# Side-chain replacements in a minibinder against a Leptospira nucleotidyltransferase domain protein

The target was a nucleotidyltransferase domain protein from Leptospira wolbachii.

Target sequence: MAGLFFFQNRDVLKMIQNEIKEKLRQIAKSHEKDGLEIIGYFGSFATNSENNKSDLDVLFRTTKIAADKYPGWKIFNLYEEVRKELEEEFKLKVDLADIDALTEIGKKYIIPSVVYV

Starting binder sequence: MKRYRFRFFVPYYDRDDTEPKLYFTVIVPEEEAKNLKEEAKKFFEENVEDPDSFVGFYIEKLEEIE

A model of the two together, with the target as the first chain:
């Protein structure tokens, strides 16, 4: 039984990360037509330091398709739709971060921690 | 008509963070960029949870979007 206990913690963490990735991919695929790409997640869930109050931090990018469909401030309709879908899927608060809006400091601390989808 | 991605930074001065609290981009034609500051001000006034802590924003022009 000692081998099962030792093996279980590491394998459970990988299973949780794979589940998060798969759900992100599913929602990202449904929004390819809208030009929103989900890059991955970061923060406490990516570093396995989450608790029952943690937000899921999702990193995304928009493409030319989004520029065509959601010019200017209309893009926030897409952001809000995706954020709400993610919150419903994960049953927790989700924060979206636009990779093209990150500062050099944000890139330094966020990018290394990203679990890519 | 050429379009450009514009990056926005909305700092909150009541915190000791250097990273913006709201980071997003919008894509607008170059000719509409002249009004972007006024439009952004209206947007943030309508959407900021605590407008008394809103001290402004920065706009940076990024790449062209074809």
């Amino acid at each position: 039984m000692a081998g099962l206990f030792f093996f279980q913690n590491r394998d459970v963490l990988k299973m949780i990360q794979n589940e998060i990735k798969e759900k992100l991919r599913q929602i990202a695929k449904s929004h390819e037509k809208d030009g929103l790409e989900i890059i991955g997640y970061f923060g406490s869930f990516a570093t396995n330091s989450e608790n029952n109050k943690s937000d899921l931090d999702v990193l995304f990018r928009t493409t030319k398709i989004a520029a065509d469909k959601y010019p200017g401030w209309k893009i926030f309709n897409l952001y809000e739709e995706v954020r709400k879908e993610l919150e419903e899927e994960f049953k927790l608060k989700v924060d979206l971060a636009d990779i093209d809006a990150l500062t050099e400091i944000g890139k330094k601390y966020i990018i290394p921690s990203v679990v890519y989808v | 008509m050429k379009r450009y991605r514009f990056r926005f930074f909305v700092p909150y001065y009541d915190r000791d963070d250097t990273e913006p609290k709201l980071y997003f981009t919008v894509i607008v034609p170059e000719e509409e960029a002249k009004n972007l500051k006024e439009e952004a001000k209206k947007f943030f006034e309508e959407n900021v949870e605590d407008p008394d802590s809103f001290v402004g924003f920065y706009i940076e022009k990024l790449e062209e979007i074809e």

Every structure and every verdict on binding here came from a computed prediction of the interface, not from measurement.

## Variant 1: p.Phe43Ala

The replacement p.Phe43Ala, in the binder's helix, brought a predicted loss against the starting design, which remained the incumbent, or best design so far. Phe43 had rested against target Trp73 and Phe76, and with alanine the binder could not be placed reliably. A methyl group probably left too much of that aromatic surface uncovered.

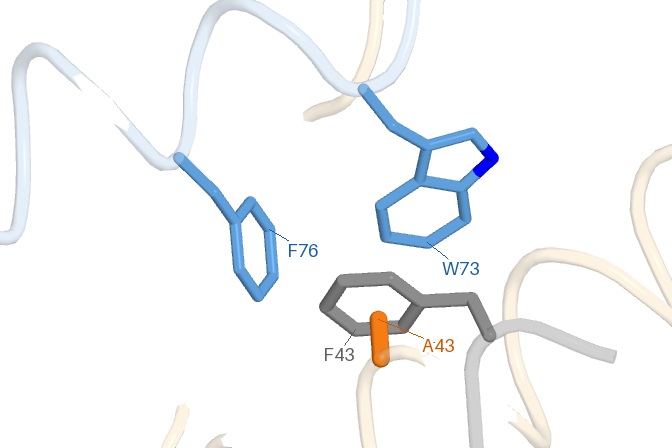
The site of p.Phe43Ala, with the old side chain in gray, the new one in orange, and target Trp73 and Phe76 in blue. Throughout, dashed lines are the polar contacts of just the one model drawn; the description keeps to bonds found in a majority of the models.

## Variant 2: p.Arg5His + p.Leu36Glu

A predicted loss followed p.Arg5His + p.Leu36Glu. Arg5, on the binder's first strand, had hydrogen-bonded to target Thr62 and formed a salt bridge with target Asp100, while Leu36 in the helix had leaned on target Trp73. No trustworthy arrangement emerged for the variant. Histidine is shorter than arginine and mostly neutral, and glutamate puts charge where a hydrocarbon was, so either could have been responsible.

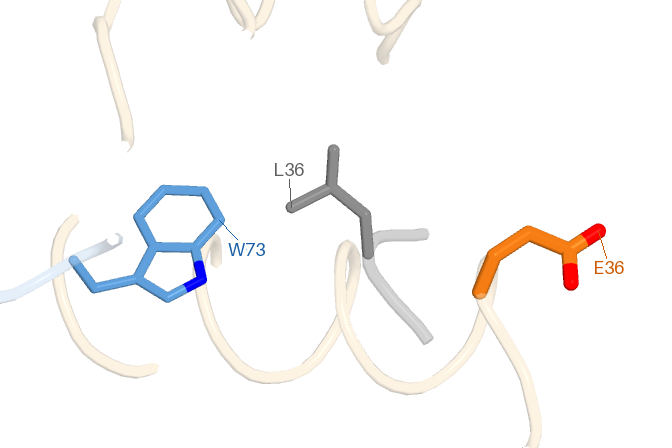
The replacement p.Leu36Glu beside target Trp73, with the variant laid onto the earlier design's pose.

## Variant 3: p.Arg3Tyr + p.Thr25Phe

Combining p.Arg3Tyr + p.Thr25Phe gave a predicted loss and left the binding mode uncertain. Binder Arg3, on the first strand, had paired with target Asp68, although it lay near the like charge of target Lys64. Thr25, on the second strand, had nestled against target Asp98, Asp100 and Ala101, hydrogen-bonding to Asp98 and, through its own backbone, to Tyr79. Tyrosine cannot keep a salt bridge, and phenylalanine adds bulk while removing a hydroxyl, but these effects were not separated.

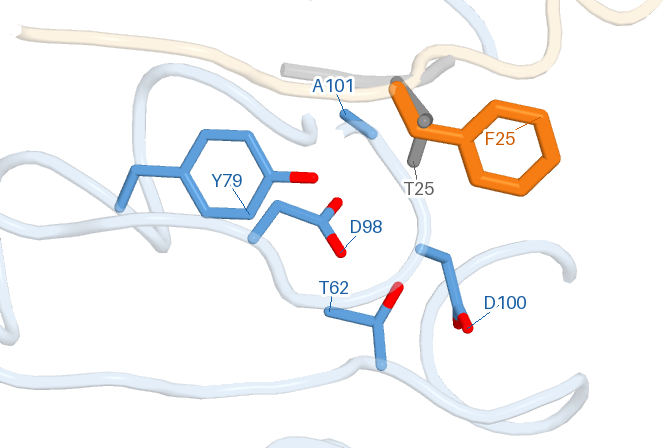
The replacement p.Thr25Phe among target Thr62, Tyr79, Asp98, Asp100 and Ala101.

## Variant 4: p.Arg5Glu + p.Glu19Met

The pair p.Arg5Glu + p.Glu19Met produced a predicted loss, without a dependable model of the complex. Reversing the charge at binder position 5 plausibly turned attraction to target Asp100 into repulsion. In a binder loop, methionine could not reproduce the hydrogen bonds from Glu19 to target Thr103 and the backbone of Gly106. Either replacement might have accounted for the result.

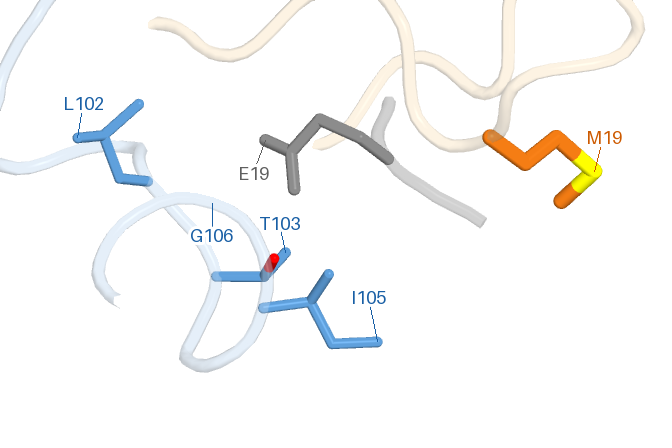
The replacement p.Glu19Met, superimposed on the earlier design's pose, near target Leu102, Thr103, Ile105 and Gly106.

## Variant 5: p.Asn47Tyr

With p.Asn47Tyr in the binder's helix, predicted binding was essentially unchanged, and the incumbent stayed. Asn47 had made no consistent contact, and tyrosine only grazed target Glu80. Elsewhere, binder Glu19 lost its hydrogen bonds to target Thr103 and Gly106, while binder Glu63 no longer sat near the like charge of target Asp100. These shifts may have offset one another.

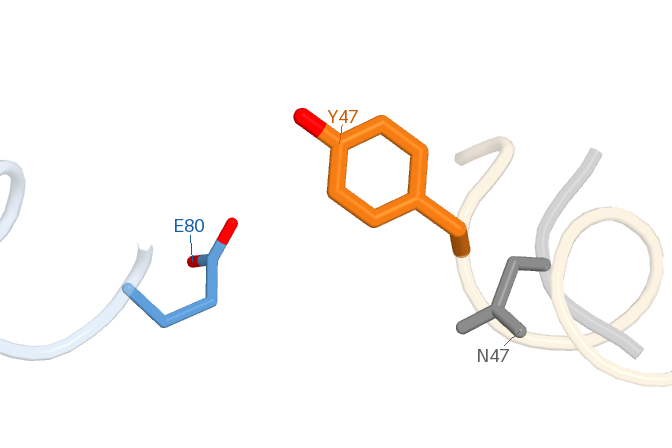
The replacement p.Asn47Tyr with target Glu80.

## Variant 6: p.Val48Phe

The replacement p.Val48Phe earned a predicted gain, and this variant became the incumbent. Valine, in the loop after the binder's helix, had no lasting contact with the target, whereas phenylalanine reached target Phe76. The larger ring probably extended the hydrophobic cluster that binder Phe24 and Phe43 already formed around that residue, without sacrificing an existing contact.

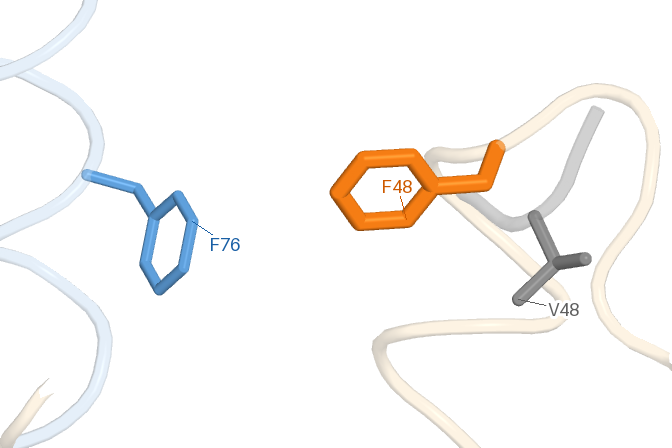
The replacement p.Val48Phe with target Phe76.

## Variant 7: p.Phe24Met + p.Ala40Trp

Made on the design carrying Phe48, p.Phe24Met + p.Ala40Trp led to a predicted loss. Phe24, on the binder's second strand, had lain against target Trp73, Phe76 and Tyr79, and Ala40 in the helix against Trp73. The variant found no convincing position on the target. Flexible methionine may have substituted poorly for a flat ring, or tryptophan may have overfilled the space around alanine.

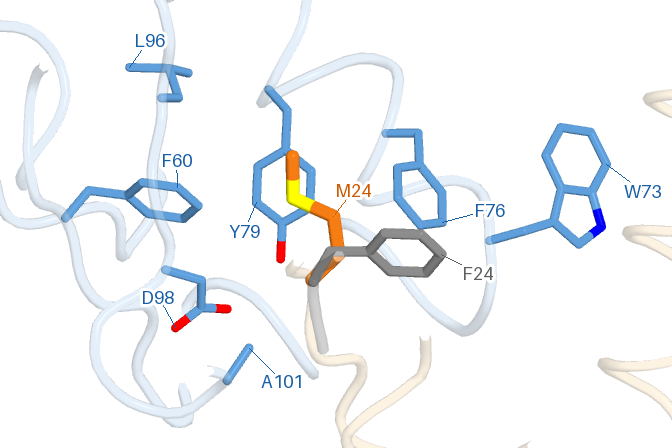
The replacement p.Phe24Met amid target residues including Trp73, Phe76 and Tyr79.

## Variant 8: p.Phe24Ile

On its own, p.Phe24Ile caused a predicted loss. Where the binder's ring had met target Trp73, Phe76 and Tyr79, no contacts could now be assigned with confidence. Isoleucine is hydrophobic too, so the result suggested that this site depended on the shape and reach of phenylalanine as well as its nonpolar character.

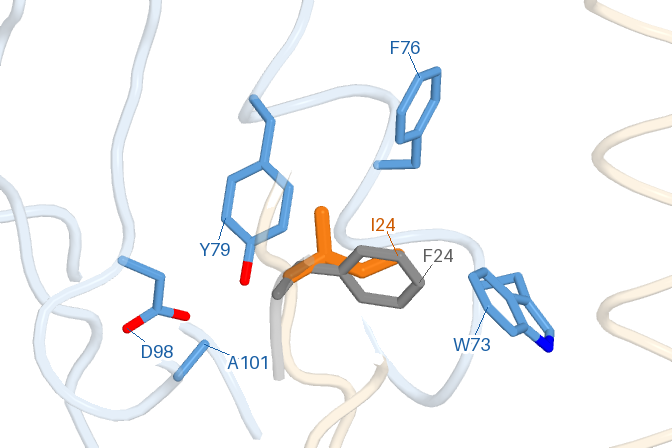
The replacement p.Phe24Ile with target Trp73, Phe76, Tyr79, Asp98 and Ala101.

## Variant 9: p.Phe43Asp

For p.Phe43Asp, the predicted loss was large. The binder's helix gave up a ring that had covered target Trp73 and Phe76, and the modelled complex became unreliable. Aspartate probably imposed two costs: it is too short to fill the space, and its charge is expensive to remove from water beside aromatic side chains.

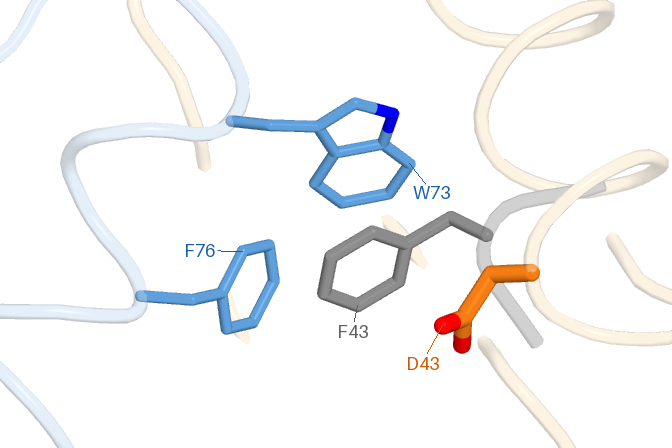
The replacement p.Phe43Asp beside target Trp73 and Phe76.

## Variant 10: p.Phe24Tyr

Adding a hydroxyl through p.Phe24Tyr resulted in a predicted loss. Tyrosine kept target Phe76 and Tyr79 as neighbours and reached Phe60, but lost Trp73. Binder Arg7 gained a hydrogen bond to the backbone of target Ala101, while binder Phe9 left target Thr103. The hydroxyl found no hydrogen-bond partner on the target and may have displaced the ring from its preferred seat.

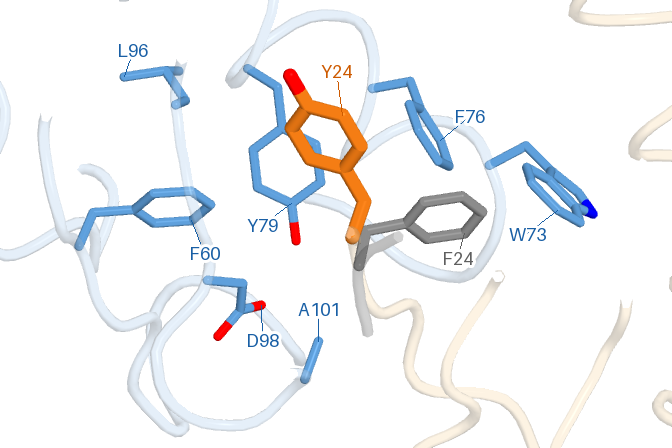
The replacement p.Phe24Tyr amid target residues including Phe60, Trp73, Phe76 and Tyr79.

## Variant 11: p.Phe9Glu

A predicted gain came from p.Phe9Glu, on the binder's first strand, and Glu9 joined Phe48 in the incumbent. Phenylalanine had rested on target Thr103, whereas glutamate made no persistent contact in this model. The contacts therefore did not explain the gain, although a charged side chain might have suited a partly exposed position better.

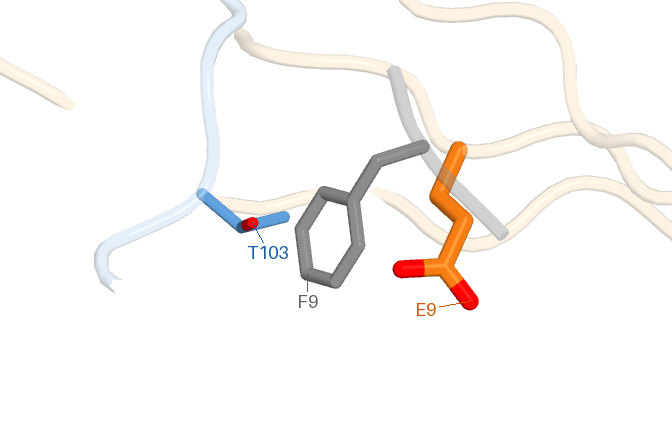
The replacement p.Phe9Glu with target Thr103.

## Variant 12: p.Phe24Ile + p.Asn47Tyr

Together, p.Phe24Ile + p.Asn47Tyr incurred a large predicted loss. In the incumbent, Phe24 had contacted target Trp73 and Phe76; isoleucine met Trp73 and Tyr79 instead. Binder Tyr47 settled against target Phe76 and Glu80, and binder Phe44 against target Trp73 and Phe76, yet this added packing did not compensate. The earlier single replacements made Ile24 the likelier cause, though they had been made on different incumbents.

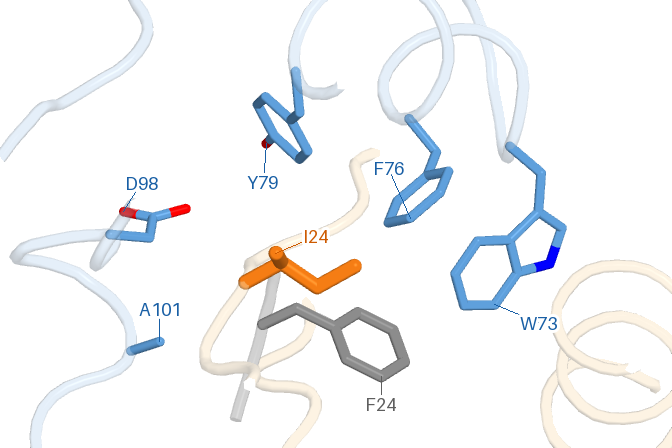
The replacement p.Phe24Ile near target Trp73, Phe76, Tyr79, Asp98 and Ala101.

## Variant 13: p.Leu36Ile

The isomeric replacement p.Leu36Ile, in the binder's helix, registered a predicted loss. Both side chains merely brushed target Trp73, so local contacts offered no explanation. Farther away, binder Arg5 lost its hydrogen bonds to target Thr62, binder Val26 left target Gly72, and binder Asp17 approached the like charge of target Asp55. These changes may have outweighed new contacts from binder Arg7 and Tyr23 to target Ala101 and Ala97, respectively.

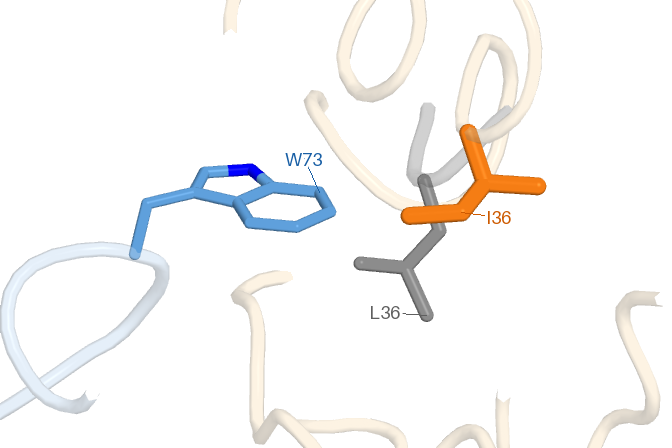
The replacement p.Leu36Ile beside target Trp73.

## Variant 14: p.Ile27Leu

On the binder's second strand, p.Ile27Leu yielded a predicted loss. Leucine preserved both the contact with target Ala67 and the backbone pairing with target Gly72, and it also reached target Ala66. Nothing in those contacts accounted for the loss. One possibility was that isoleucine, which branches next to the backbone, supported the strand conformation better.

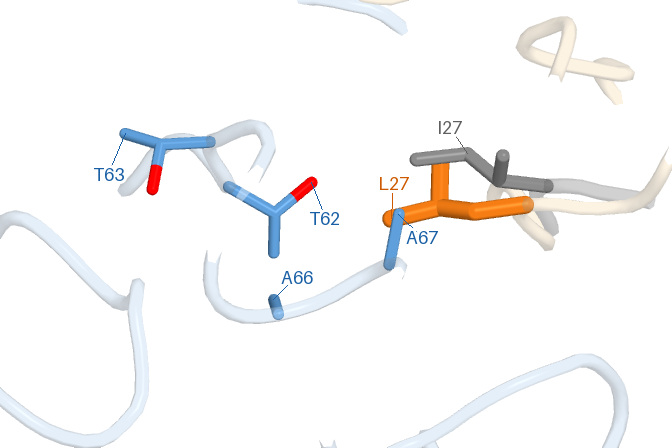
The replacement p.Ile27Leu with target Thr62, Thr63, Ala66 and Ala67.

## Variant 15: p.Phe43Leu

A large predicted loss accompanied p.Phe43Leu. Unlike phenylalanine, leucine held no stable contact with target Trp73 or Phe76. Binder Leu36 came against target Gly72, but the backbone hydrogen bond between that glycine and binder Ile27 disappeared. Taken with the alanine and aspartate variants, this suggested that position 43 needed a broad ring to span the gap from helix to target.

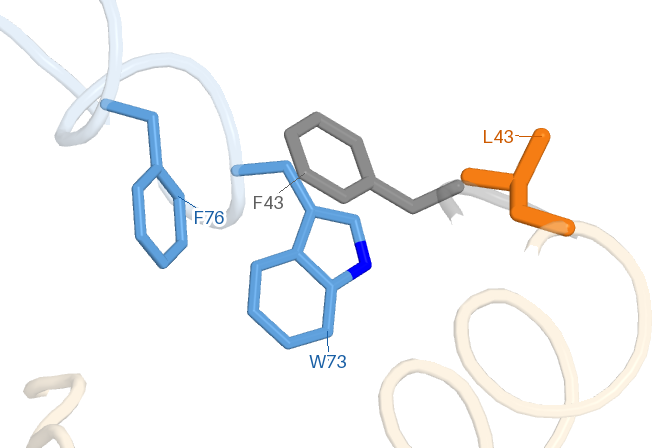
The replacement p.Phe43Leu beside target Trp73 and Phe76.

## Variant 16: p.Ala40Pro

The variant p.Ala40Pro suffered a large predicted loss. Binder Ala40 had fitted against target Trp73, and no credible bound arrangement was found with proline. Proline lacks the amide hydrogen used in helical hydrogen bonding, so it probably distorted the helix that also presented Phe43 to the target.

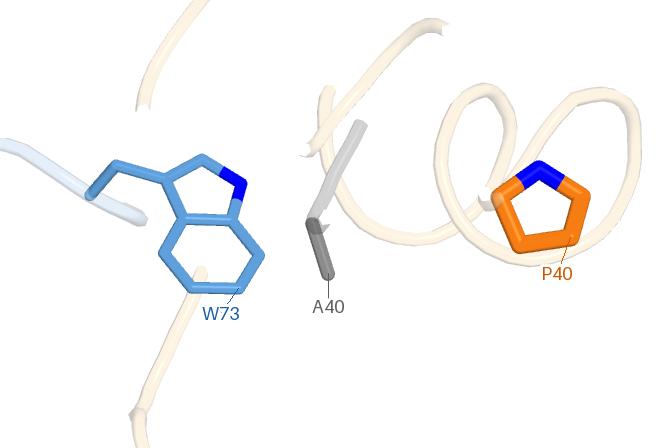
The replacement p.Ala40Pro near target Trp73, with the variant overlaid on the earlier design's pose.

## Variant 17: p.Lys21Arg + p.Thr25Ser

The second-strand pair p.Lys21Arg + p.Thr25Ser delivered a predicted gain, and both entered the incumbent alongside Glu9 and Phe48. Neither lysine nor arginine at position 21 engaged the target consistently. Serine kept the hydrogen bonds to target Tyr79 and Asp98 and added a bond from its backbone to Asp98, while shedding threonine's packing against Asp98, Asp100 and Ala101.

Binder Tyr23 now paired backbone to backbone with target Asp98 and met target Leu102, and binder Glu9 reached target Thr103. Target Asp100 lost its salt bridge with binder Arg5, but also its unfavorable proximity to binder Glu63. The smaller serine may have let the strand settle closer, although neither replacement was tried alone.

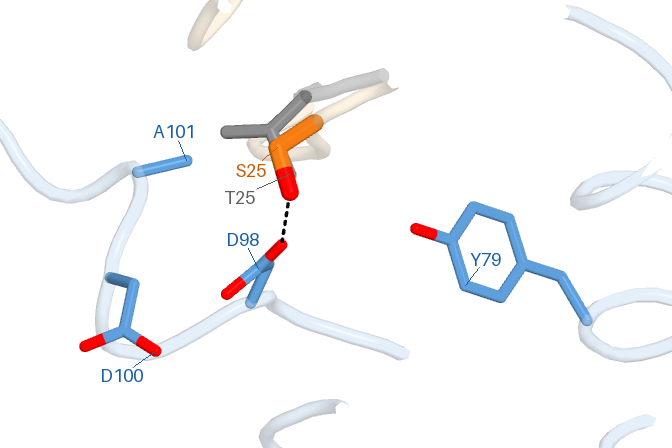
The replacement p.Thr25Ser with target Tyr79, Asp98, Asp100 and Ala101.

## Variant 18: p.Tyr23Ile + p.Asn47Tyr

The outcome of p.Tyr23Ile + p.Asn47Tyr was a large predicted loss. On the binder's second strand, isoleucine retained tyrosine's backbone pairing with target Asp98 and its contacts with Ala101 and Leu102. Binder Tyr47 lay against target Phe76 and Glu80, hydrogen-bonding to the latter. Binder Arg5 switched from target Thr62 to Asp100, binder Arg7 bonded to target Ala101, and binder Glu9 left target Thr103. These contacts did not readily explain so large a loss, and neither replacement could be singled out.

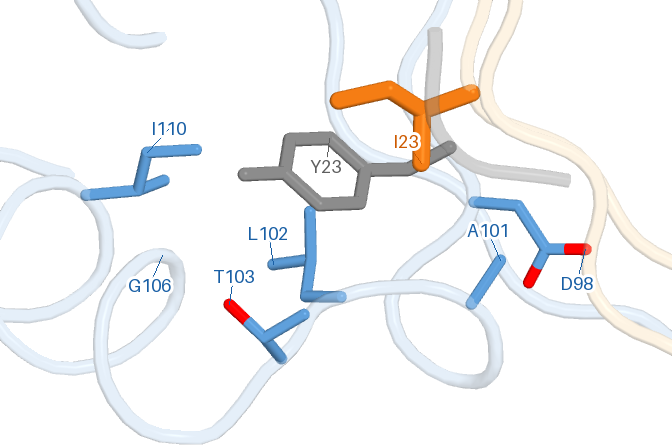
The replacement p.Tyr23Ile amid target residues including Asp98, Ala101 and Leu102.

## Variant 19: p.Phe24Ile

Applied to the incumbent carrying Arg21 and Ser25, p.Phe24Ile showed a large predicted loss. Isoleucine touched target Phe76 and Tyr79 but lacked phenylalanine's contact with Trp73. Binder Arg5, Arg7 and Glu9 shifted just as in the preceding variant. The replacements accumulated elsewhere had apparently not relaxed the preference for a flat phenyl ring here.

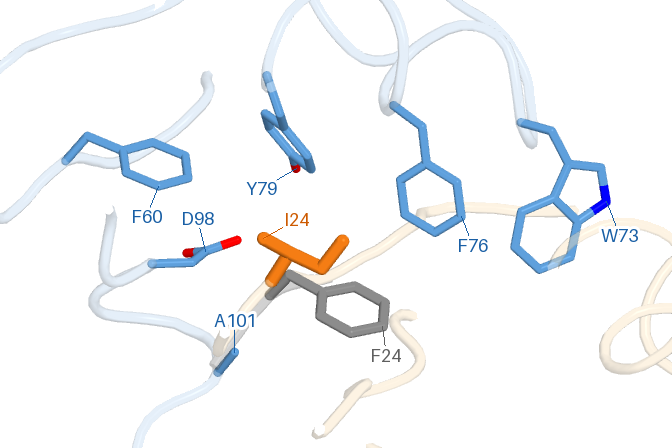
The replacement p.Phe24Ile amid target residues including Phe60, Trp73, Phe76 and Tyr79.

## The final design: p.Phe9Glu + p.Lys21Arg + p.Thr25Ser + p.Val48Phe

Variant 17 was the best design overall, with a large predicted gain over the start and a confidently modelled interface.

Final binder sequence: MKRYRFRFEVPYYDRDDTEPRLYFSVIVPEEEAKNLKEEAKKFFEENFEDPDSFVGFYIEKLEEIE

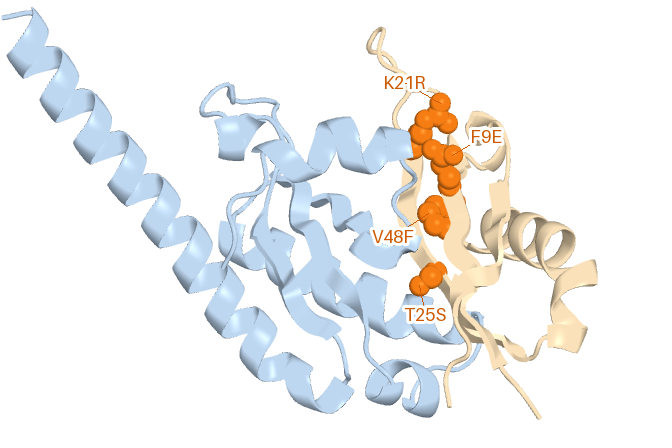
The whole final complex, with the target in pale blue, the binder in pale orange, and side chains that differ from the start as orange spheres.

## What this target wanted from a binder

The predictions favored aromatic cover for target Trp73 and Phe76. Phenylalanine outperformed every alternative tried at binder positions 24 and 43. It also helped at position 48, although in the final model binder Phe44, rather than Phe48, held a steady contact with target Phe76. Around target Trp73, the favored helix kept Leu36 and a small Ala40.

Along the binder's second strand, the predictions favored backbone pairing from Tyr23 to target Asp98 and from Ile27 to target Gly72, with a small hydroxyl side chain at position 25 for Asp98. Serine did best there, in company with Arg21. On the first strand, glutamate was preferred to phenylalanine at position 9. Binder Arg3 and Arg5 remained as partners for target Asp68 and Thr62, though neither was replaced alone.

The predictions disfavored smaller or charged side chains at binder position 43, isoleucine or tyrosine at 24, and proline at 40 in the helix. Even exchanges between leucine and isoleucine at positions 27 and 36 carried a predicted cost, and added contacts did not by themselves ensure a predicted gain.